Student: This site on a Cytophagales sulfurtransferase mixes oily side chains with glutamates and asparagines. How can a nanobody cover the first kind without stranding the second?

The target is: MSTHTYTDITLPELEELRNQPHTAIVDVRDEWEFDEFNIGGLNIPLPDIRARKAEILPYQTLIVICTNGVRSRVAAKDLRRQAEFQDQTIYHLHGGIIEAVD

The starting nanobody is: QVQLQESGGGLVQSGGSLRLSCAASRNISSILGMGWYRQAPGNQRELVASIFYLGSTRYVDSVKGRFTISRDIAENTVYLQMNSLNPEDTAVYYCKGFVVEDGDIASYWGKGTQVTVSS

Here is the predicted structure of the unmutated complex.
Amino acid sequence: MSTHTYTDITLPELEELRNQPHTAIVDVRDEWEFDEFNIGGLNIPLPDIRARKAEILPYQTLIVICTNGVRSRVAAKDLRRQAEFQDQTIYHLHGGIIEAVD
Amino acid sequence: QVQLQESGGGLVQSGGSLRLSCAASRNISSILGMGWYRQAPGNQRELVASIFYLGSTRYVDSVKGRFTISRDIAENTVYLQMNSLNPEDTAVYYCKGFVVEDGDIASYWGKGTQVTVSS
Repeated sequence: MSTHTYTDITLPELEELRNQPHTAIVDVRDEWEFDEFNIGGLNIPLPDIRARKAEILPYQTLIVICTNGVRSRVAAKDLRRQAEFQDQTIYHLHGGIIEAVD
Repeated sequence: QVQLQESGGGLVQSGGSLRLSCAASRNISSILGMGWYRQAPGNQRELVASIFYLGSTRYVDSVKGRFTISRDIAENTVYLQMNSLNPEDTAVYYCKGFVVEDGDIASYWGKGTQVTVSS
């Protein structure tokens, strides 16, 4: 019996995947961080992810990101465990946004 | 940290074109991204266009099809080509750069360049 988990991806893979239909980037950083700099997508801070899940339920594919991958890994694991998200594909940007220049 | 210097602003008639330049003090291939922002009198500063490290670009709806952001890595410069200008584009235009510092994202502003579009 297979177990559904999230899949780690790289930034080049994110750039290809984001253009697919029914796909959303979910940036789980704080609002002030997103306002300062972002690579697009939806901003739902980590503490709010469960309360605001209706905003991301319509998408078939979620790409969860943050600065360095720590907050986004927590969010990806949390979303995967919720019953409403069992059919979606969940990607996680490994190392976060800052891996773009490492 | 990075120092940014804008140039290319000025007075132009409606329908005209300008190209803004933003020269960076360090290699732009080593920064996370750069963006152009503008501020008209009485308004908040707003994003116009941005270019991310991998070359992807984003634009606000009001400038799509008219403005183009690009970069020249060899010259350490980011450009904003502005075509079909109208009076609503009148503003001070600022360049902003984003760098990784201490495992986080820091940002730096240029000093701005005035763009005035006459009717």

Tutor: It has to replace the partners that polar groups lose when water leaves. Initially, binder Leu32, Phe52, Phe98 and Ile105 surround target Phe37, while binder Lys96 and Arg58 meet target Glu36 and Asn38. Numbering is sequential along each chain, not by an antibody scheme. All structures and binding effects here are computed predictions, not measurements.

Student: What happens with I31F, L54V and G103D?

Tutor: The modelled interface improves, making this mutant the current lead. In CDR3, Asp103 hydrogen-bonds to target Asn68, which glycine did not. Val54 in CDR2 trades target Leu11 and Pro12 for Glu15, while CDR1 position 31 still only grazes target Val101. The new bond may help, but no replacement is isolated.

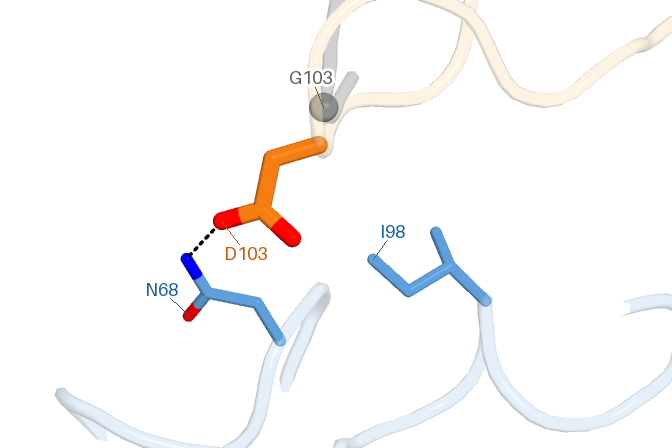
G103D near target Asn68 and Ile98, with the old side chain gray, the new one orange and target residues blue. Here and below, any dashes link polar atoms that lie close in one sampled model; the discussion ignores those that don't recur across predictions.

Student: And F52E, F98L and D104G on that background?

Tutor: That is far less likely to bind, by the model, and has no reliable placement. Binder Phe52 and Phe98 both touched target Phe37. Putting a carboxylate beside that ring while shrinking another of its partners plausibly undermines the hydrophobic contact.

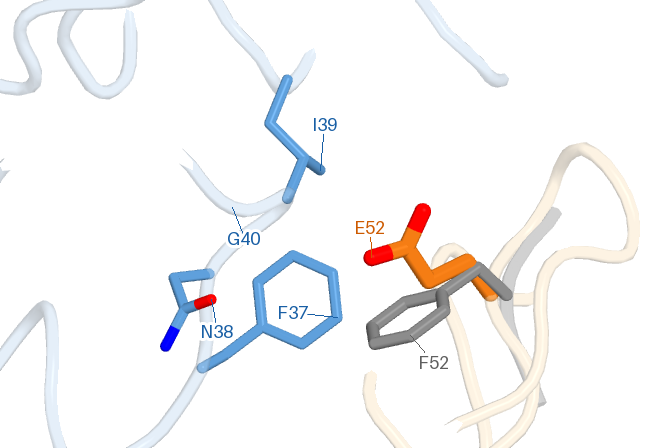
F52E laid onto the earlier design's pose, near target Phe37, Asn38 and Ile39.

Student: How about L32V, F52W and D104Q?

Tutor: It underperforms the current lead in silico. Trp52 spreads over more of the target, and both it and binder Ser56 hydrogen-bond to target Glu15. Gln104 removes a charge near target Glu33. However, the shorter Val32 in CDR1 exchanges target Ile97 and Val101 for Ala100. More contacts need not mean a better fit.

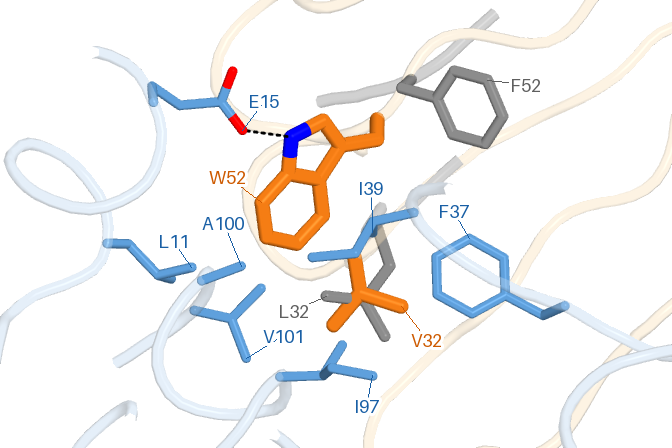
F52W and L32V among target Leu11, Glu15, Phe37, Ile39 and Ile97.

Student: What do L32E and K96M do?

Tutor: They are predicted to be strongly deleterious, leaving the docking uncertain. Binder Leu32 lay against target Phe37, Ile97 and Val101, where glutamate would probably be costly to strip of water. Methionine also cannot keep the salt bridge from binder Lys96 to target Glu36. Either could be responsible.

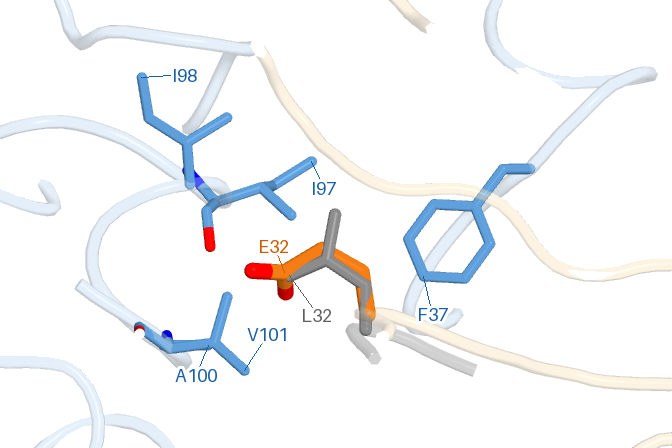
L32E laid onto the earlier design's pose, near target Phe37, Ile97 and Val101.

Student: What about F31I with G33A?

Tutor: The modelled interface deteriorates. Binder residue 31 skims target Val101 either way, while Ala33 presses on target Phe37, which glycine hardly reached. The methyl might crowd the ring or restrict CDR1, but the contacts alone do not explain the loss.

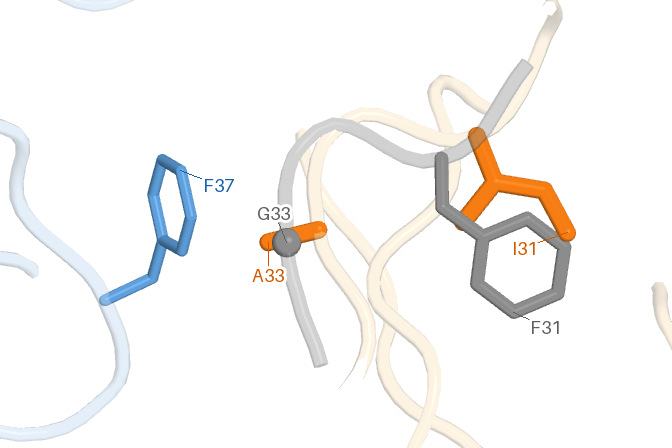
G33A and F31I, shown with target Phe37.

Student: And D104I with I105M?

Tutor: This mutant badly underperforms in silico, and its position on the target is unresolved. Binder Ile105 rested on target Phe37 and Thr67, and flexible methionine may fill that space less well. Losing the likely repulsion between binder Asp104 and target Glu33 does not rescue it.

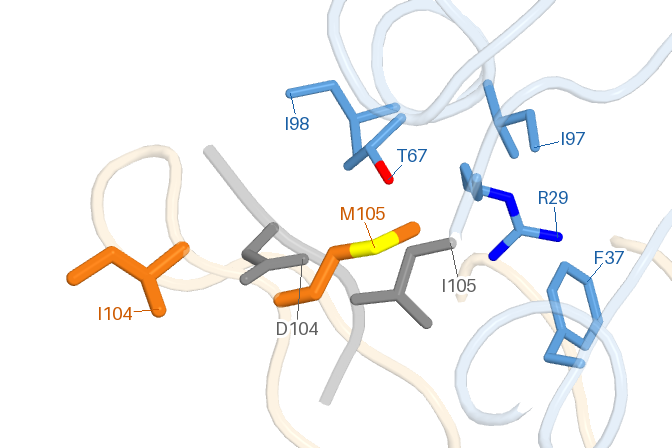
I105M and D104I near target Phe37, Thr67 and Ile98.

Student: How do V100H and D104L fare?

Tutor: Binding becomes less likely, by the model. In CDR3, His100 keeps target Ile98 and hydrogen-bonds to target Asp102, but loses target Val101. Binder Leu104 only brushes target Thr67 and Ile98. The polar gain may not repay the lost nonpolar contact.

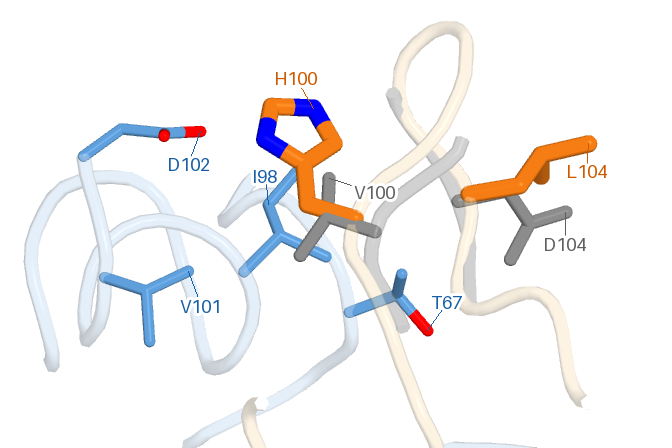
V100H and D104L beside target Thr67, Ile98, Val101 and Asp102.

Student: Suppose we take F31V, V100A and D104G.

Tutor: The modelled interface deteriorates sharply. Binder Ala100 also keeps target Ile98 and loses Val101, although binder Leu32 gains contact with that isoleucine. Binder Val31 and Gly104 scarcely reach the target. Three smaller side chains offer less surface, and glycine may loosen CDR3.

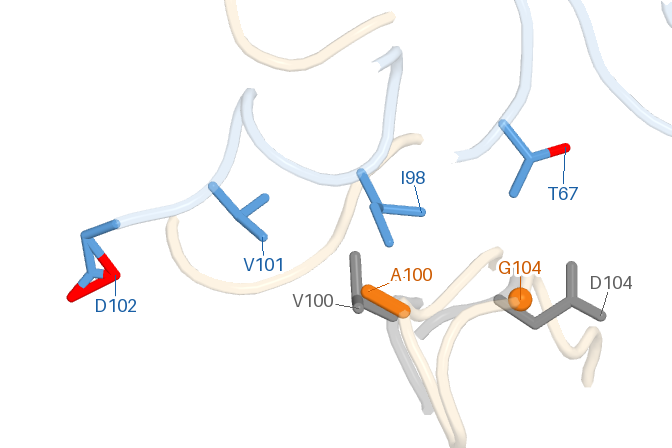
V100A and D104G with target Thr67, Ile98 and Val101.

Student: What comes of Y53Q and S107W?

Tutor: The pair is predicted to be highly deleterious. In CDR2, Tyr53 covered target Leu11 and Ala100 and hydrogen-bonded to target Glu15, whereas glutamine merely grazes target Asn38 and Ile39. Binder Trp107 forfeits serine's bond to target Glu36 and finds no stable partner. Binder Arg58 and Asp103 lose hydrogen bonds too, suggesting that the whole nanobody shifts.

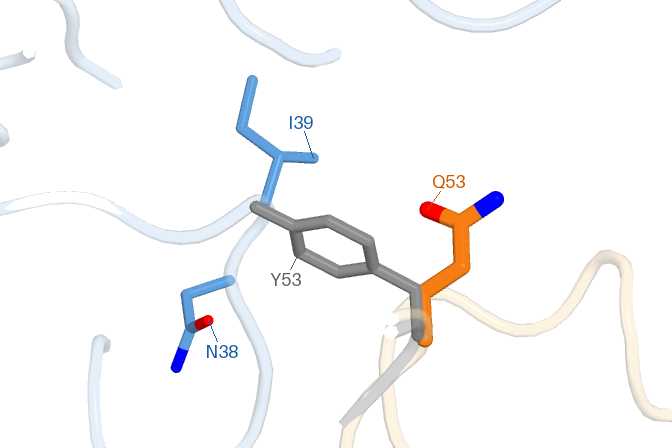
Y53Q near target Asn38 and Ile39, with the old binder laid onto the new pose.

Student: And S29T with R58I?

Tutor: That mutant underperforms in silico. In CDR2, Arg58 hydrogen-bonded to both the side chain and backbone of target Asn38. Isoleucine's side chain can do neither and makes no lasting contact. Binder residue 29 stays marginal to target Val101, so the arginine is the likelier cause.

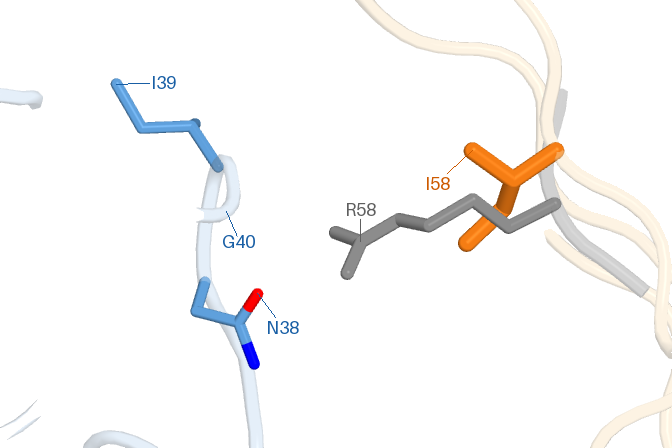
R58I beside target Asn38, Ile39 and Gly40.

Student: What if it is R58D, with D104W?

Tutor: By the model, it is less likely to bind than the current lead. Binder Trp104 finds target Trp32, but Asp58 loses both bonds to target Asn38. Polarity alone seems insufficient, since aspartate lacks arginine's reach and its hydrogen-bond donors.

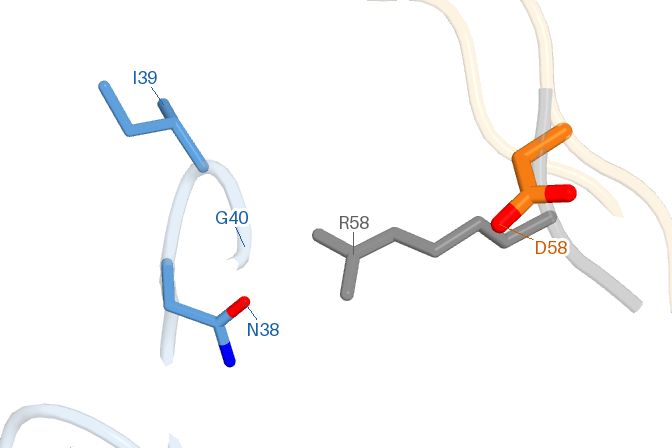
R58D beside target Asn38, Ile39 and Gly40.

Student: What is the prediction for S29E and G33P?

Tutor: The modelled interface deteriorates severely, with no dependable binding mode. Both original binder residues touched the target only lightly, so lost contacts explain little. Proline at 33 may distort the backbone beside target Phe37, though the new charge at 29 could contribute.

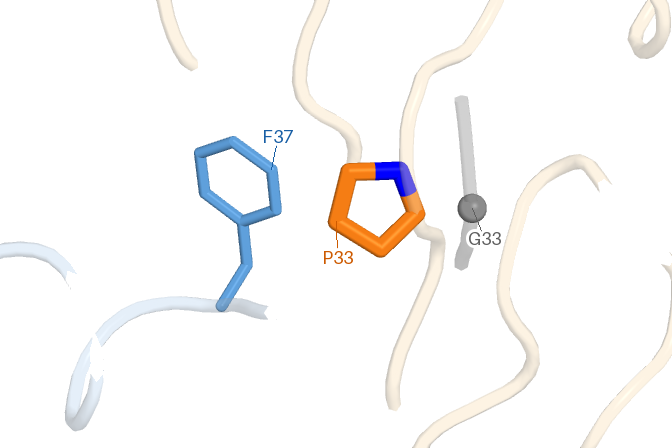
G33P, shown with target Phe37.

Student: How about V100P and D103N?

Tutor: They are predicted to be beneficial, and this mutant becomes the current lead. Binder Pro100 retains both target Ile98 and Val101, unlike histidine or alanine, and its ring may stiffen CDR3. Binder Asn103 lies against target Asn68 in place of aspartate's hydrogen bond, and removes a negative charge facing an acidic target. Their shares cannot be separated.

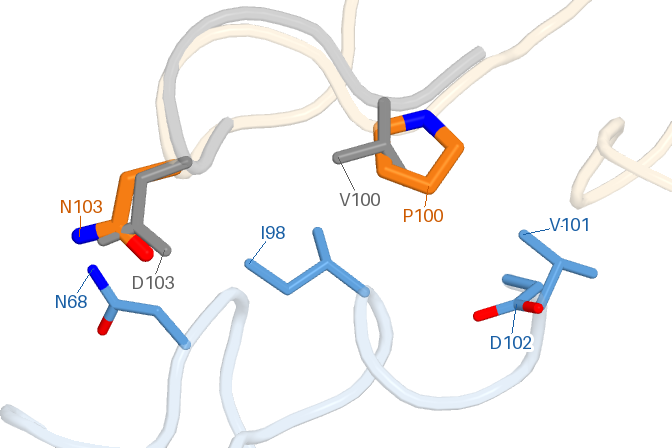
D103N and V100P near target Asn68, Ile98 and Val101.

Student: And S29P with F52L?

Tutor: This outperforms the current lead in silico and takes its place. Binder Leu52 touches target Phe37 and Ile39, where phenylalanine in the preceding design reached only Phe37, so an aromatic ring appears unnecessary. Binder Pro29 remains peripheral to target Val101, but might help by steadying CDR1.

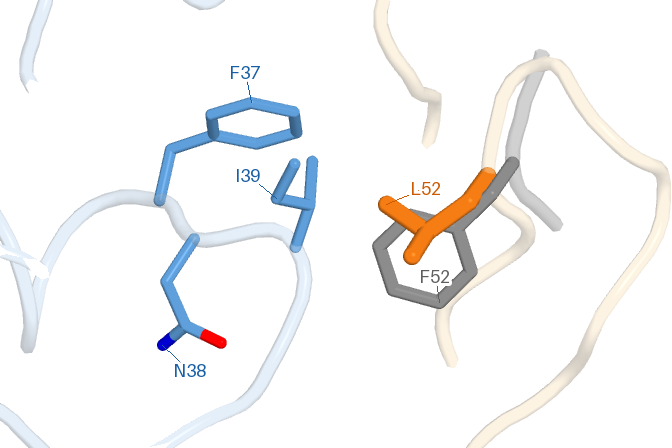
F52L beside target Phe37, Asn38 and Ile39.

Student: What do S30H and L52V do from there?

Tutor: They make binding much less likely, by the model. Binder Val52 still meets target Phe37 and Ile39, and His30, like serine, hardly reaches target Val101. The losses lie elsewhere: binder Leu32 leaves target Ile97, and binder Tyr53 gives up target Glu15 and Leu11, the latter now touched by binder Val54. The shorter valine at 52 may reseat the neighbouring loops.

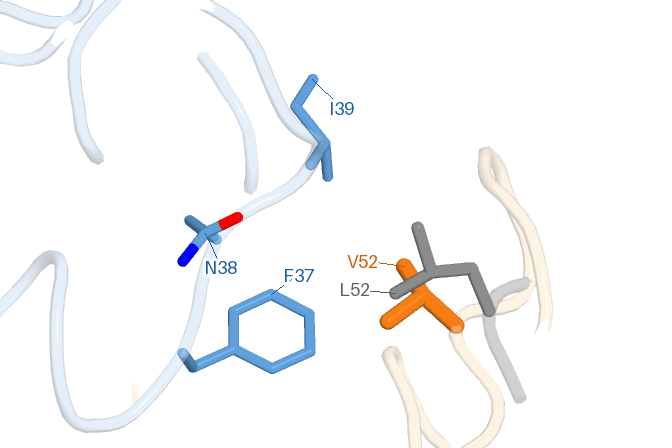
L52V beside target Phe37, Asn38 and Ile39.

Student: What about L32I, V54Y and F98V?

Tutor: The predicted effect is markedly deleterious. Binder Tyr54 adds target Leu11 and Pro12, and binder Lys96 gains a bond to the backbone of target Glu36. But binder Ile32 swaps target Val101 for Ile98, binder Val98 no longer covers target Glu36, and binder Ile105 loses target Phe37. I infer that gains at the rim cannot offset a disturbed centre.

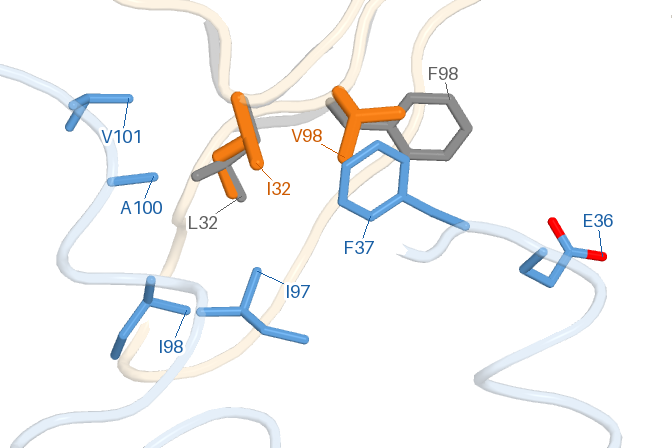
L32I and F98V among target Glu36, Phe37, Ile97, Ile98 and Val101.

Student: And L52I with I105L?

Tutor: The modelled interface deteriorates, so the current lead stands. Binder Ile52 keeps target Phe37 and Ile39, and binder Leu32 gains target Ile98, but binder Leu105 holds only target Phe37 and loses Thr67. Both replacements are isomer swaps, which suggests that the position of a branch matters as well as hydrophobicity.

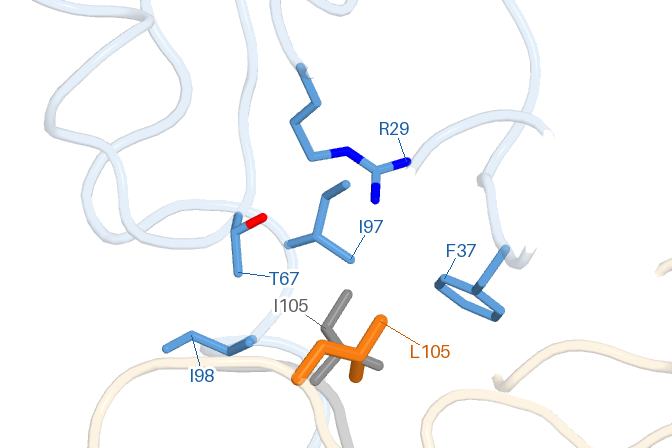
I105L near target Phe37, Thr67 and Ile98.

Student: Which design is best overall?

Tutor: The one carrying S29P, I31F, F52L, L54V, V100P and G103N relative to the start. It is far more likely to bind, by the model, and its interface is predicted with confidence.

Its sequence is: QVQLQESGGGLVQSGGSLRLSCAASRNIPSFLGMGWYRQAPGNQRELVASILYVGSTRYVDSVKGRFTISRDIAENTVYLQMNSLNPEDTAVYYCKGFVPEDNDIASYWGKGTQVTVSS

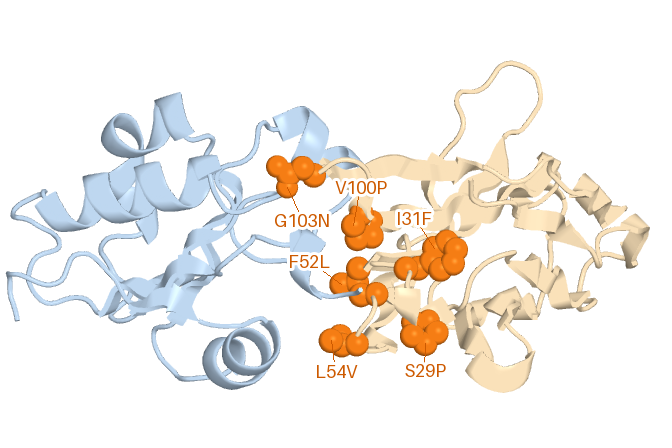
The final complex, with the target pale blue, the binder pale orange and side chains that differ from the start as orange spheres.

Student: So what does this target want from a binder?

Tutor: The predictions favor a closely fitted hydrophobic collar around target Phe37, made of binder Leu32, Leu52, Phe98 and Ile105, with Gly33 left small. Beside it, they favor a compact nonpolar residue at binder position 100, proline or valine, that reaches both target Ile98 and Val101.

Around that centre, they favor matched polar partners: binder Tyr53 for target Glu15, with its ring covering Leu11 and Ala100; binder Arg58 for target Asn38; and binder Lys96 for target Glu36. Binder Asn103 rests against target Asn68 and bonds to it through the backbone. Binder Asp104 looks awkward beside target Glu33, yet no mutant replacing it comes out ahead.

Since replacements always come in groups, each preference is an inference. Still, the predictions argue against putting charges in the collar, shortening its leucines or moving their branches, and trading established hydrogen bonds for extra bulk.